Researcher: The target is coactosin-like protein, and the starting binder is an antibody Fv. Residues are numbered sequentially along each chain.

Target: MATKIDKEACREAYNLVRDDATEVNWVTFKYNGSTIVPGDQGVDYETFKRKCTDDVRLFGFVRFTTGDAMSKRVKFALITWIGEDVSGLQRAKTGTDKTLVKEVVQNFAKEFVISDHKELDEDYIKNELKKAGGANYDAQTE

Starting design, heavy chain (H:) then light chain (L:): VH: EVQLQQSGAELVKPGASVKLSCTASGFIFALRAIHWVKQRPEQGLEWIGRIVAARNNIKYDPKFQGKATITADTSSNTAYLQLSSLTSEDTAVYYCARGGFLLYWGQGTTLTVSS VL: DIVLTQSQKFMSTSVGDRVSVTCKASQNIGRSLAWYQQKPGQSPKALIYSASRRASGVPDRFTGSGSGTDFTLTISNVQSEDLAEYFCQQYYVYPLTFGGGTKLEIK

Computed backbone of the complex, before any changes:
């Protein structure tokens, strides 16, 4: 069964997070049958983390602000959440399906594949984004 | 430290119902899967089902559909297994386990169904 | 349902030996296989997940191998405390299923 993606709807969701003028800091992309569609959106990162339960698989596009008051930087992450109770079959499909999500989500500093809630910790993610480099390199190499 | 504390042994009569409990600590109960597994010497280990409490997402092995009811109470971090219309075939040790790539098992509850 | 077959129900070995427990799946399950040890009177204990990755605290004399349909748990330098029953379990699709078990006796 081939996975499809609703590119237009998912692109709109992606743009909400990229747009500095919106307050939307994260969106999810979820499976509706064999089609990837927009899921939830929000401002608060802890609310995003609560979407990541053992029984779900989803993709998150998340805006993080790093640095201090003098040099704040915005970095975006693509998070593939695959809950630890997702079947091995579905886990394998999600690994290949993220290519479809990347056709829509093109500009981000780093991607993460996460199954452990400890790796969703905001400070952990921000530290990993800092290691990925200073400039947003994906803006020019997409 | 992950801990799953199961309720004590039960001796019940055929035809009755029983509700076994499994109280969790050391992890975020509502976000993790809690599984139930039946063990009999000649039949080995049989997966009954599991629940993810935050979404009330319950799955059963079809052969336990109608026999088993899995519930959870997030205020007490407790999962329950209710078994109805008990017969001698239900005599077994029942385990709860936290899900994941590996199951982390509780100590087990012995259920004896006898006249 | 995916059937896991452990063809040897009983195995006998001696301290210091190397023993292999096999598990065959009725269909390709990739690497979605775990191994558990159950000592007499105890609940199962995790040994291996993802076919070959050891759980925390498991001695390195326990190794897992295989993918697809054929899987092996190897115990090198068998110790007397390895007297137990060993089960494979698949998590490729629901319902989760277990192998029938292999009882390891130590002479």
């Amino acid at each position: 069964m081939a996975t499809k993606i609703d590119k237009e709807a998912c692109r709109e969701a992606y743009n909400l997070v990229r747009d500095d003028a919106t307050e939307v800091n994260w969106v999810t992309f979820k499976y509706n049958g064999s089609t990837i569609v927009p899921g939830d959106q929000g401002v608060d990162y802890e609310t995003f983390k609560r979407k990541c339960t053992d029984d779900v698989r989803l993709f998150g596009f998340v805006r993080f602000t790093t640095g201090d008051a003098m040099s704040k930087r915005v970095k975006f992450a693509l998070i593939t959440w695959i809950g630890e109770d997702v079947s091995g079959l579905q886990r394998a499909k999600t690994g290949t399906d993220k290519t479809l999500v990347k056709e829509v989500v093109q500009n981000f500093a780093k991607e993460f594949v996460i199954s452990d809630h400890k790796e969703l910790d905001e400070d952990y993610i921000k530290n990993e984004l800092k290691k990925a480099g200073g400039a947003n390199y994906d803006a020019q190499t997409e | 430290e992950v801990q799953l504390q199961q309720s004590g042994a039960e001796l019940v009569k055929p035809g009755a119902s029983v509700k076994l409990s499994c109280t969790a600590s050391g992890f975020i109960f509502a976000l993790r899967a809690i599984h139930w597994v039946k063990q009999r010497p000649e039949q080995g280990l049989e997966w009954i089902g599991r629940i993810v409490a935050a979404r009330n997402n319950i799955k059963y092995d079809p052969k336990f559909q109608g026999k088993a009811t899995i519930t959870a109470d997030t205020s007490s971090n407790t999962a329950y297994l209710q078994l109805s219309s008990l017969t001698s075939e239900d005599t077994a040790v029942y385990y709860c386990a936290r899900g994941g790539f590996l199951l982390y098992w509780g100590q087990g509850t012995t259920l004896t169904v006898s006249s | 349902d995916i059937v896991l077959t452990q063809s040897q129900k009983f195995m006998s070995t001696s301290v210091g030996d190397r023993v292999s427990v096999t598990c065959k799946a009725s269909q390709n399950i990739g690497r979605s296989l775990a191994w558990y040890q159950q000592k007499p009177g105890q609940s199962p204990k995790a040994l291996i997940y993802s076919a070959s990755r050891r759980a925390s605290g498991v001695p390195d004399r326990f190794t897992g191998s295989g993918s697809g349909t054929d899987f092996t748990l190897t115990i090198s330098n068998v110790q007397s405390e390895d007297l137990a029953e060993y089960f494979c379990q698949q998590y490729y699709v629901y319902p989760l299923t277990f192998g029938g078990g292999t009882k390891l006796e130590i002479k």

Modeller: Structures and outcomes here are all computed, not measured: every statement about binding is a prediction drawn from a modelled interface.

Researcher: The first candidate is H:G100L/L:S32L/L:Y91F. H:G100, in CDR-H3, hydrogen-bonds through its backbone to the target's D85. In the light chain, CDR-L1's S32 only grazes G88, while CDR-L3's Y91 shares a backbone-to-backbone hydrogen bond with it. What is the net effect on binding?

Modeller: A large net loss, by prediction, so the starting design remains the running best. The model does not settle on a reliable placement, so there are no new contacts to read. One possible reason is that leucine's bulk does not fit where H:G100 sits against the target, but three edits arrive together and none can be singled out.

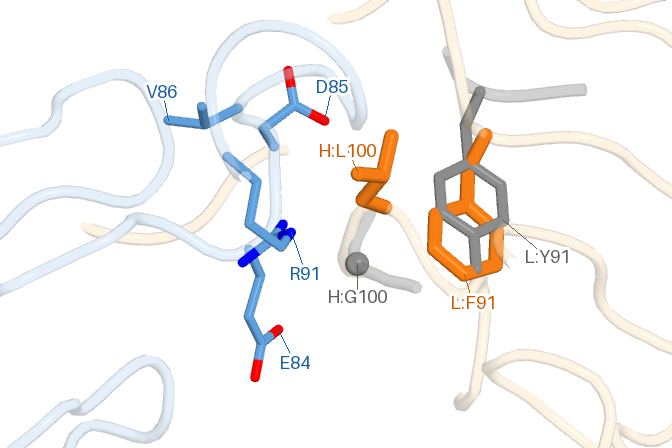
H:G100L and L:Y91F near the target's E84, D85, V86 and R91, with the old side chains gray, the new ones orange and the target's residues blue. Each close-up shows one of several predicted models, with close polar atoms joined by dashes; the text counts only contacts that most of the models share.

Researcher: Next is H:V52I/H:G99R. H:V52, in CDR-H2, rests against the target's D55, and H:G99, in CDR-H3, lies at the edge of D54, E84 and D85. Which binds more strongly, this or the running best?

Modeller: The running best, by a wide predicted margin. Again no trustworthy pose emerges for the candidate. H:V52I adds little bulk, whereas H:G99R puts a long charged side chain where there was none. Its charge should suit those acidic neighbours, so size may be the difficulty, though the pair cannot be separated.

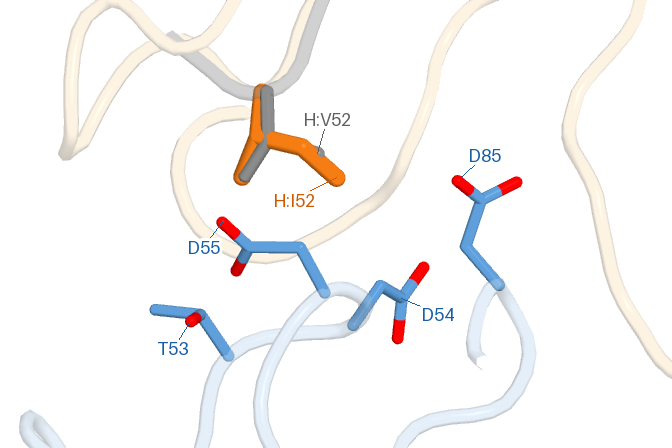
H:V52I beside the target's T53, D54, D55 and D85.

Researcher: Then H:R55E/L:Y92K. H:R55, in CDR-H2, forms a salt bridge with the target's D55 and lies against T53 and V56. L:Y92, in CDR-L3, makes backbone-to-backbone hydrogen bonds with G88 and L89 and covers both. Does the candidate still hold onto the target as well as before?

Modeller: No, it is predicted to hold on far less well, and the running best is unchanged. The modelled complex is too uncertain to show what replaces the lost contacts. H:R55E would set a negative charge facing D55, which likely repels it. L:Y92K also gives up an aromatic ring, so the blame may be shared.

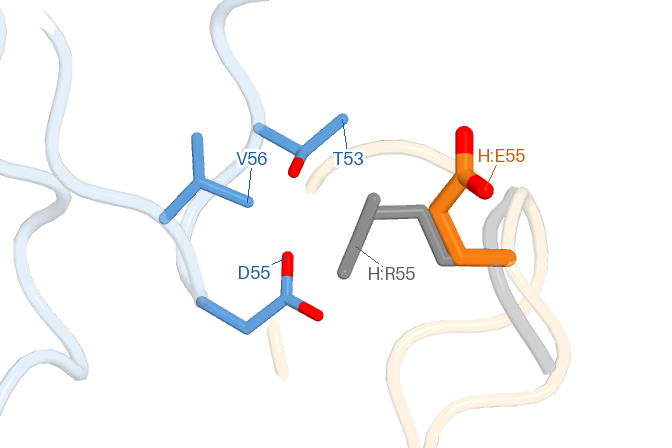
H:R55E, laid onto the earlier design's pose, near the target's T53, D55 and V56.

Researcher: L:Y92L comes alone, at that same CDR-L3 position over the target's G88 and L89. What does this single edit do to binding?

Modeller: It brings a large predicted net loss, and the running best stands. No dependable pose is found. Since nothing else changes, the loss belongs to this edit. Leucine is greasy but not aromatic, so a plausible inference is that the ring matters here, and not just an oily surface.

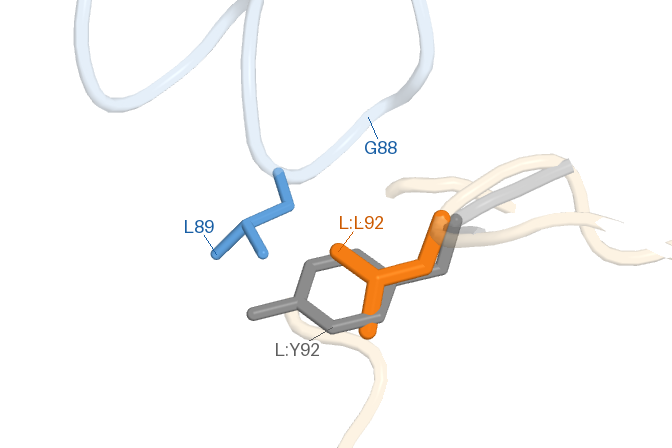
L:Y92L over the target's G88 and L89.

Researcher: H:V52R/L:Y92N returns to two positions already seen: H:V52 against the target's D55, and L:Y92 over G88 and L89. How does it rank against the running best?

Modeller: The running best is predicted to bind much more strongly. The candidate's placement is not reliable enough to give contacts. H:V52R should be attracted to D55 by charge, yet that does not rescue the pair. Asparagine is small, polar and not aromatic, so the lost ring may weigh heavily, although H:V52R could also do harm.

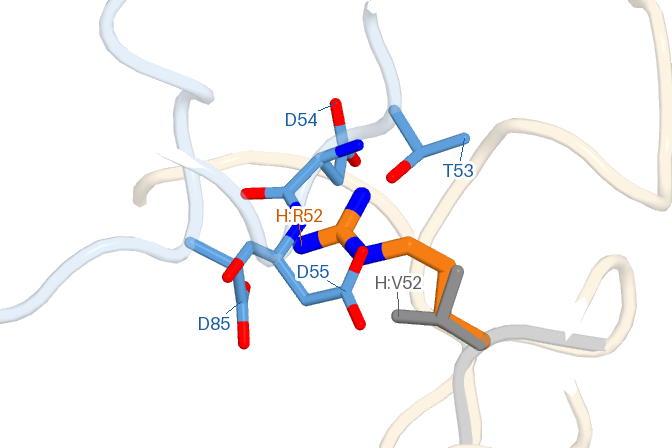
H:V52R, laid onto the earlier design's pose, near the target's T53, D54, D55 and D85.

Researcher: H:F101T/L:Y92R is next. H:F101, in CDR-H3, lies against the target's E84 and R91; L:Y92 is still the tyrosine over G88 and L89. Is the target held as well as before?

Modeller: No, the hold is predicted to be plainly weaker, and nothing is carried forward. The pose is again too doubtful to read. Both edits remove an aromatic ring from the interface, which may be the common cause, but the candidate does not show how much each contributes.

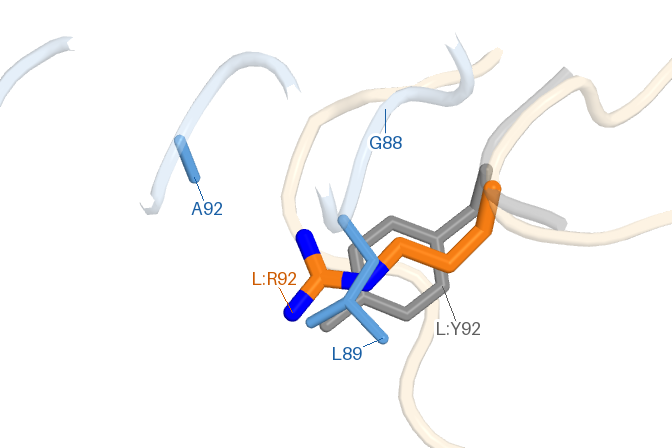
L:Y92R near the target's G88, L89 and A92.

Researcher: Now a single heavy-chain edit, H:R32Y. In CDR-H1, H:R32 forms salt bridges with the target's D54 and E84 and lies along D54. What is the net effect?

Modeller: A large net loss is predicted, so H:R32 stays. The model offers no firm position for the tyrosine. This edit is isolated, and the likely reason is charge: arginine's positive charge answers two acidic residues, while neutral tyrosine cannot form either salt bridge.

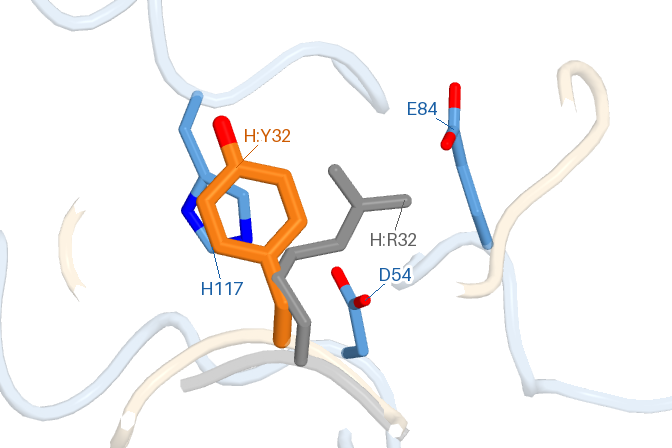
H:R32Y near the target's D54, E84 and H117.

Researcher: L:S32R is also tested alone. The serine, in CDR-L1, only grazes the target's G88. Does the edit outrank the running best?

Modeller: Neither ranks ahead; they are predicted to be about equal, and the edit is not adopted. The new arginine's side chain hydrogen-bonds to E84's backbone and lies against R91, a residue of like charge. H:A33 now touches D54, but H:F101 leaves R91, and the backbone bonds from L:Y91 to G88 and from L:Y92 to L89 disappear. Gains and losses may simply offset each other.

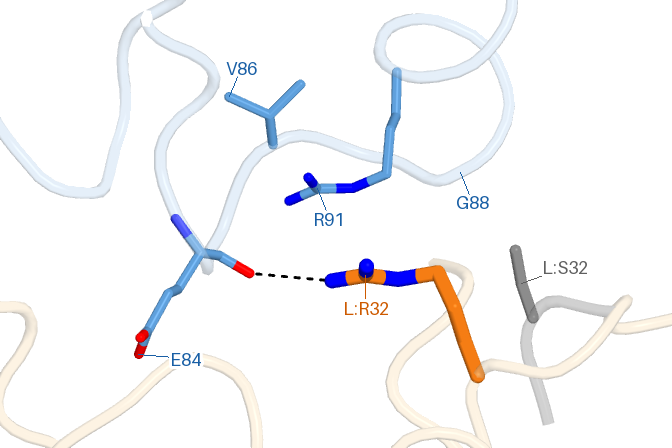
L:S32R near the target's E84, V86, G88 and R91.

Researcher: H:L31E goes into the running best, which still has L:S32. H:L31, in CDR-H1, sits against the target's T53 and H117 and shares a backbone-to-backbone hydrogen bond with D54. Does the grip survive?

Modeller: Not according to the prediction: the candidate holds on far less well and is dropped. No settled pose is available. Glutamate replaces an oily side chain with a longer, negatively charged one close to the acidic D54, which may be unfavourable, but the contacts cannot confirm it.

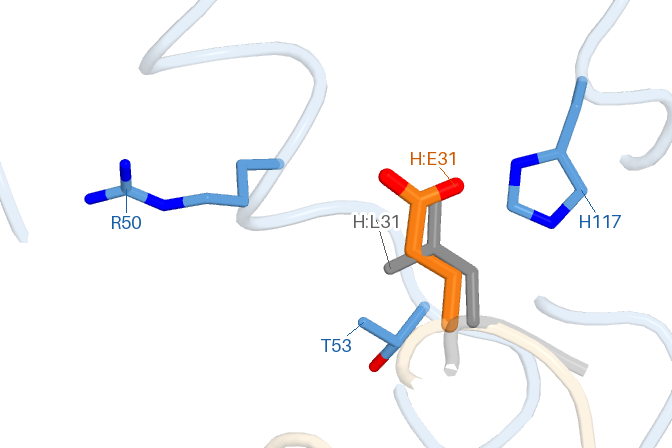
H:L31E near the target's R50, T53 and H117.

Researcher: H:L31D/L:S32R pairs another acid at that CDR-H1 position with the CDR-L1 arginine. The leucine touches the target's T53 and H117 and bonds to D54 through its backbone; the serine hardly meets G88. What happens to binding?

Modeller: A net gain is predicted, and both edits enter the running best. H:D31 keeps the backbone bond to D54 and forms a salt bridge with the target's R50. L:R32 hydrogen-bonds to E84's backbone and pairs with its charge. H:R32 gains a hydrogen bond to H117, though H:H35 loses its bond to D85. Opposite charges probably help. L:S32R alone made no difference, so H:L31D seems important, but it is not tested by itself; why aspartate succeeds where glutamate fails is not clear from the contacts.

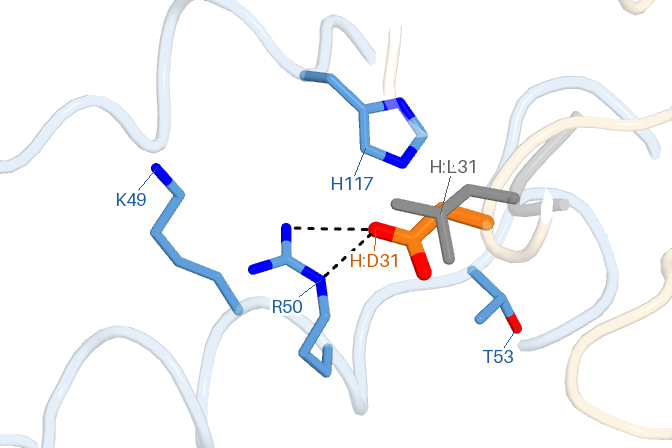
H:L31D near the target's K49, R50, T53 and H117.

Researcher: On that new running best, L:Y94H changes a CDR-L3 tyrosine that hydrogen-bonds to the target's D85. Which version ranks higher?

Modeller: The candidate, by a wide predicted margin, so L:H94 is carried forward. The histidine keeps the hydrogen bond to D85, while H:A33 and H:R50 now lie against that same residue. Histidine is smaller than tyrosine and can carry a positive charge, which may suit an acidic partner. Still, these modest contact changes do not fully explain so large a gain.

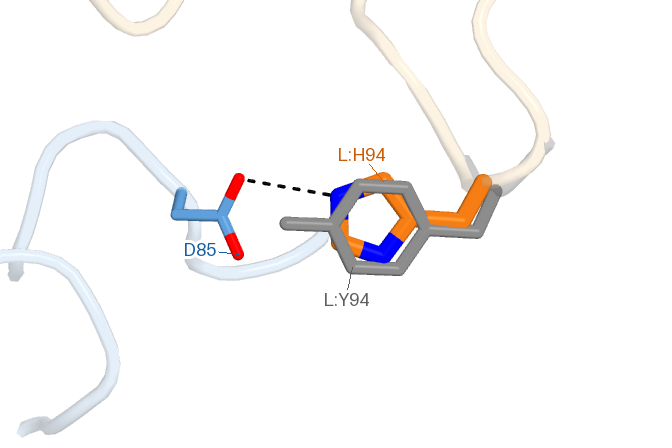
L:Y94H beside the target's D85.

Researcher: H:A33S/L:Y92G follows. H:A33, in CDR-H1, bonds to the target's D54 through its backbone and touches D54 and D85. L:Y92 now bonds backbone-to-backbone with G88 alone and covers it. Is the hold as good?

Modeller: No, it is predicted to be plainly weaker, and the running best is kept. H:S33 retains the backbone bond and adds a side-chain hydrogen bond to D54. L:G92 keeps its backbone bond to G88 but no longer covers it. The missing ring is the likelier cause, since the serine appears to gain a contact, but the edits are not separated.

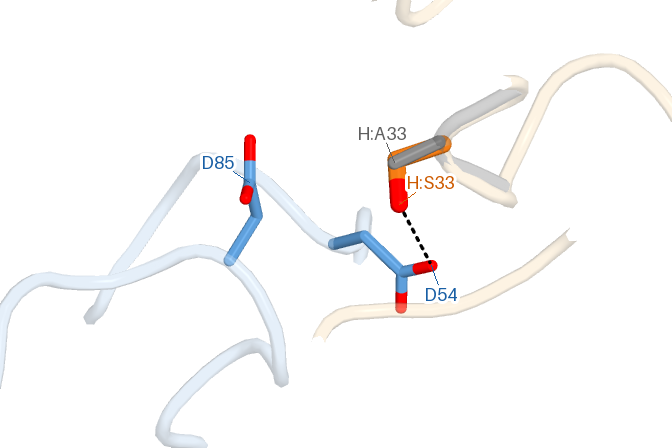
H:A33S near the target's D54 and D85.

Researcher: L:R31S is a single edit in CDR-L1, at a residue with no lasting contact to the target. Does it shift binding?

Modeller: No net effect is predicted, and L:R31 stays in place. The serine does not reach the target either. That fits a position outside the working interface, where the loss of a charge costs little.

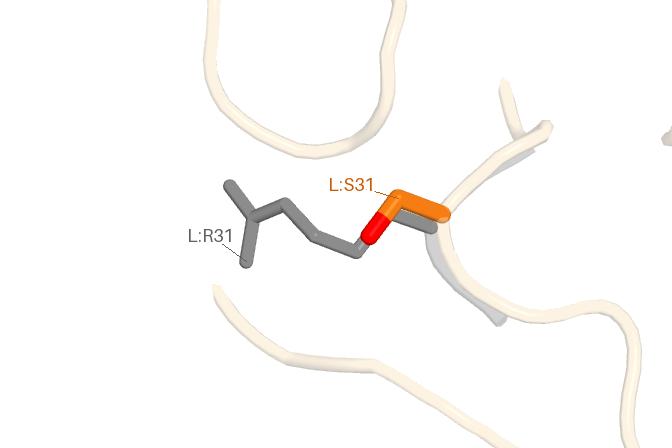
L:R31S, with no target residue close enough to be drawn.

Researcher: H:R32I/H:N57D comes next. H:R32 has salt bridges with the target's D54 and E84 and a hydrogen bond to H117. H:N57, in CDR-H2, hydrogen-bonds to D55 and lies against it. How does the candidate compare?

Modeller: The running best is predicted to bind more strongly, by a plain margin. The binder takes up a different pose, in which H:I32 meets Q41 and H:D57 has no lasting contact. Isoleucine cannot replace arginine's charge, and an aspartate facing D55 would set like charges together. Either edit could be behind the loss.

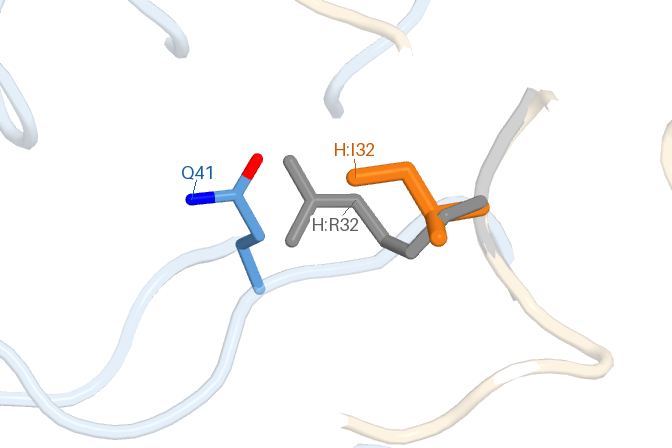
H:R32I beside the target's Q41, with the old binder laid onto the new pose.

Researcher: H:L103Q/L:I29V/L:Y92W is a triple. H:L103, in CDR-H3, and L:I29, in CDR-L1, have no lasting target contact; L:Y92 covers G88 and bonds to its backbone. Does this candidate keep its hold?

Modeller: Yes, and a better one is predicted, so all three edits are carried forward. L:W92 keeps the backbone bond and covers both G88 and L89, while H:D31 also settles against the target's R50. The broader aromatic surface of tryptophan is a reasonable explanation. H:Q103 and L:V29 still do not touch the target, but their share is untested.

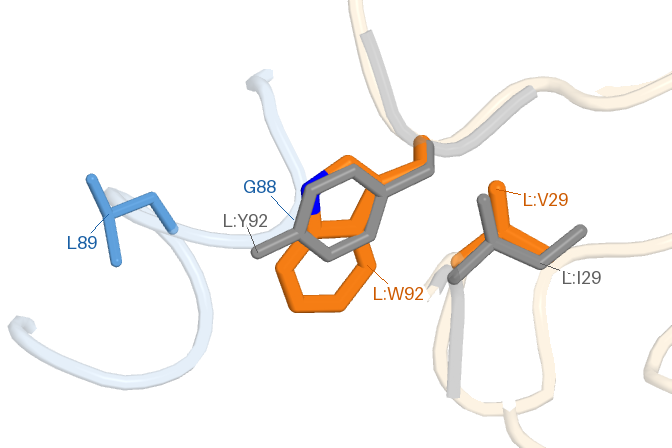
L:Y92W and L:I29V, with the target's G88 and L89.

Researcher: H:R32F/H:G99D/L:R32K is made on that design. H:R32 lies against the target's D54 and H117, H:G99 skims E84, and L:R32 hydrogen-bonds to E84's backbone and rests on R91. What is the net effect?

Modeller: A large net loss is predicted, so the running best stays as it is. The pose shifts: H:F32 only brushes Q41, H:D99 loses touch with the target, and L:K32 skims D19. H:D31 also comes away from the target's R50. Losing arginine's charge at H:R32 probably hurts, but the three edits cannot be told apart.

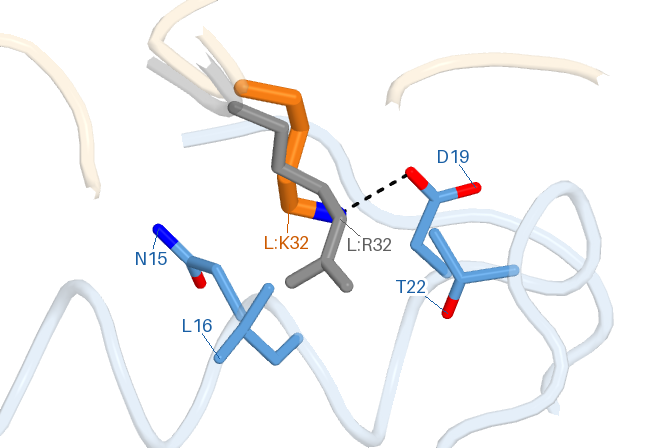
L:R32K near the target's N15, L16, D19 and T22, with the old binder laid onto the new pose.

Researcher: Which design is the overall best?

Modeller: The one carrying H:L31D, H:L103Q, L:I29V, L:S32R, L:Y92W and L:Y94H, predicted to bind far more strongly than the start.

Final design, heavy chain then light chain: VH: EVQLQQSGAELVKPGASVKLSCTASGFIFADRAIHWVKQRPEQGLEWIGRIVAARNNIKYDPKFQGKATITADTSSNTAYLQLSSLTSEDTAVYYCARGGFLQYWGQGTTLTVSS VL: DIVLTQSQKFMSTSVGDRVSVTCKASQNVGRRLAWYQQKPGQSPKALIYSASRRASGVPDRFTGSGSGTDFTLTISNVQSEDLAEYFCQQYWVHPLTFGGGTKLEIK

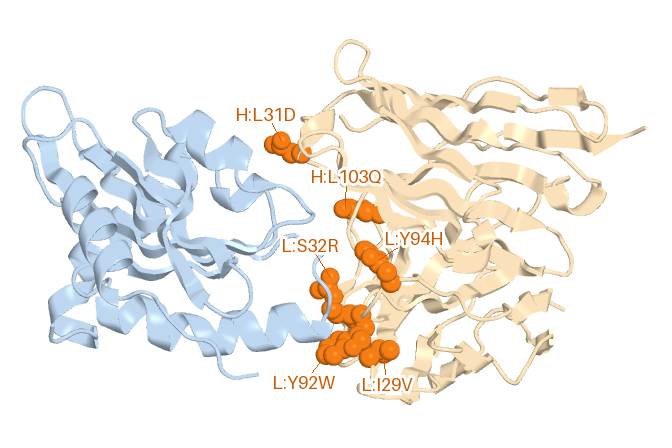
The whole final complex, target pale blue and binder pale orange, with the side chains that differ from the start as orange spheres.

Researcher: What does this target want from a binder?

Modeller: The predictions favor positive charge and hydrogen bonding against its acidic stretches, D54–D55 and E84–D85. H:R32 is best left as arginine: tyrosine alone costs a great deal, and isoleucine and phenylalanine appear only in losing combinations. H:R50 and H:R55 form salt bridges with D85 and D55, and H:N57 hydrogen-bonds to D55; acids at H:R55 and H:N57 occur only in weaker candidates, each alongside another edit.

At L:Y92, over G88 and L89, a broad aromatic is favored. Tryptophan comes with a gain, while leucine alone fails badly and lysine, asparagine, arginine and glycine all sit in losing candidates. At L:Y94, histidine facing D85 is the clearest single improvement.

H:L31 is subtler: aspartate beside the target's R50 does well together with L:S32R, but glutamate alone does not, so negative charge is no guarantee. Bulk or charge at H:G99 and H:G100 is best treated with caution, as every such edit belongs to a losing combination. L:R31, away from the target, looks free to vary, at least to serine.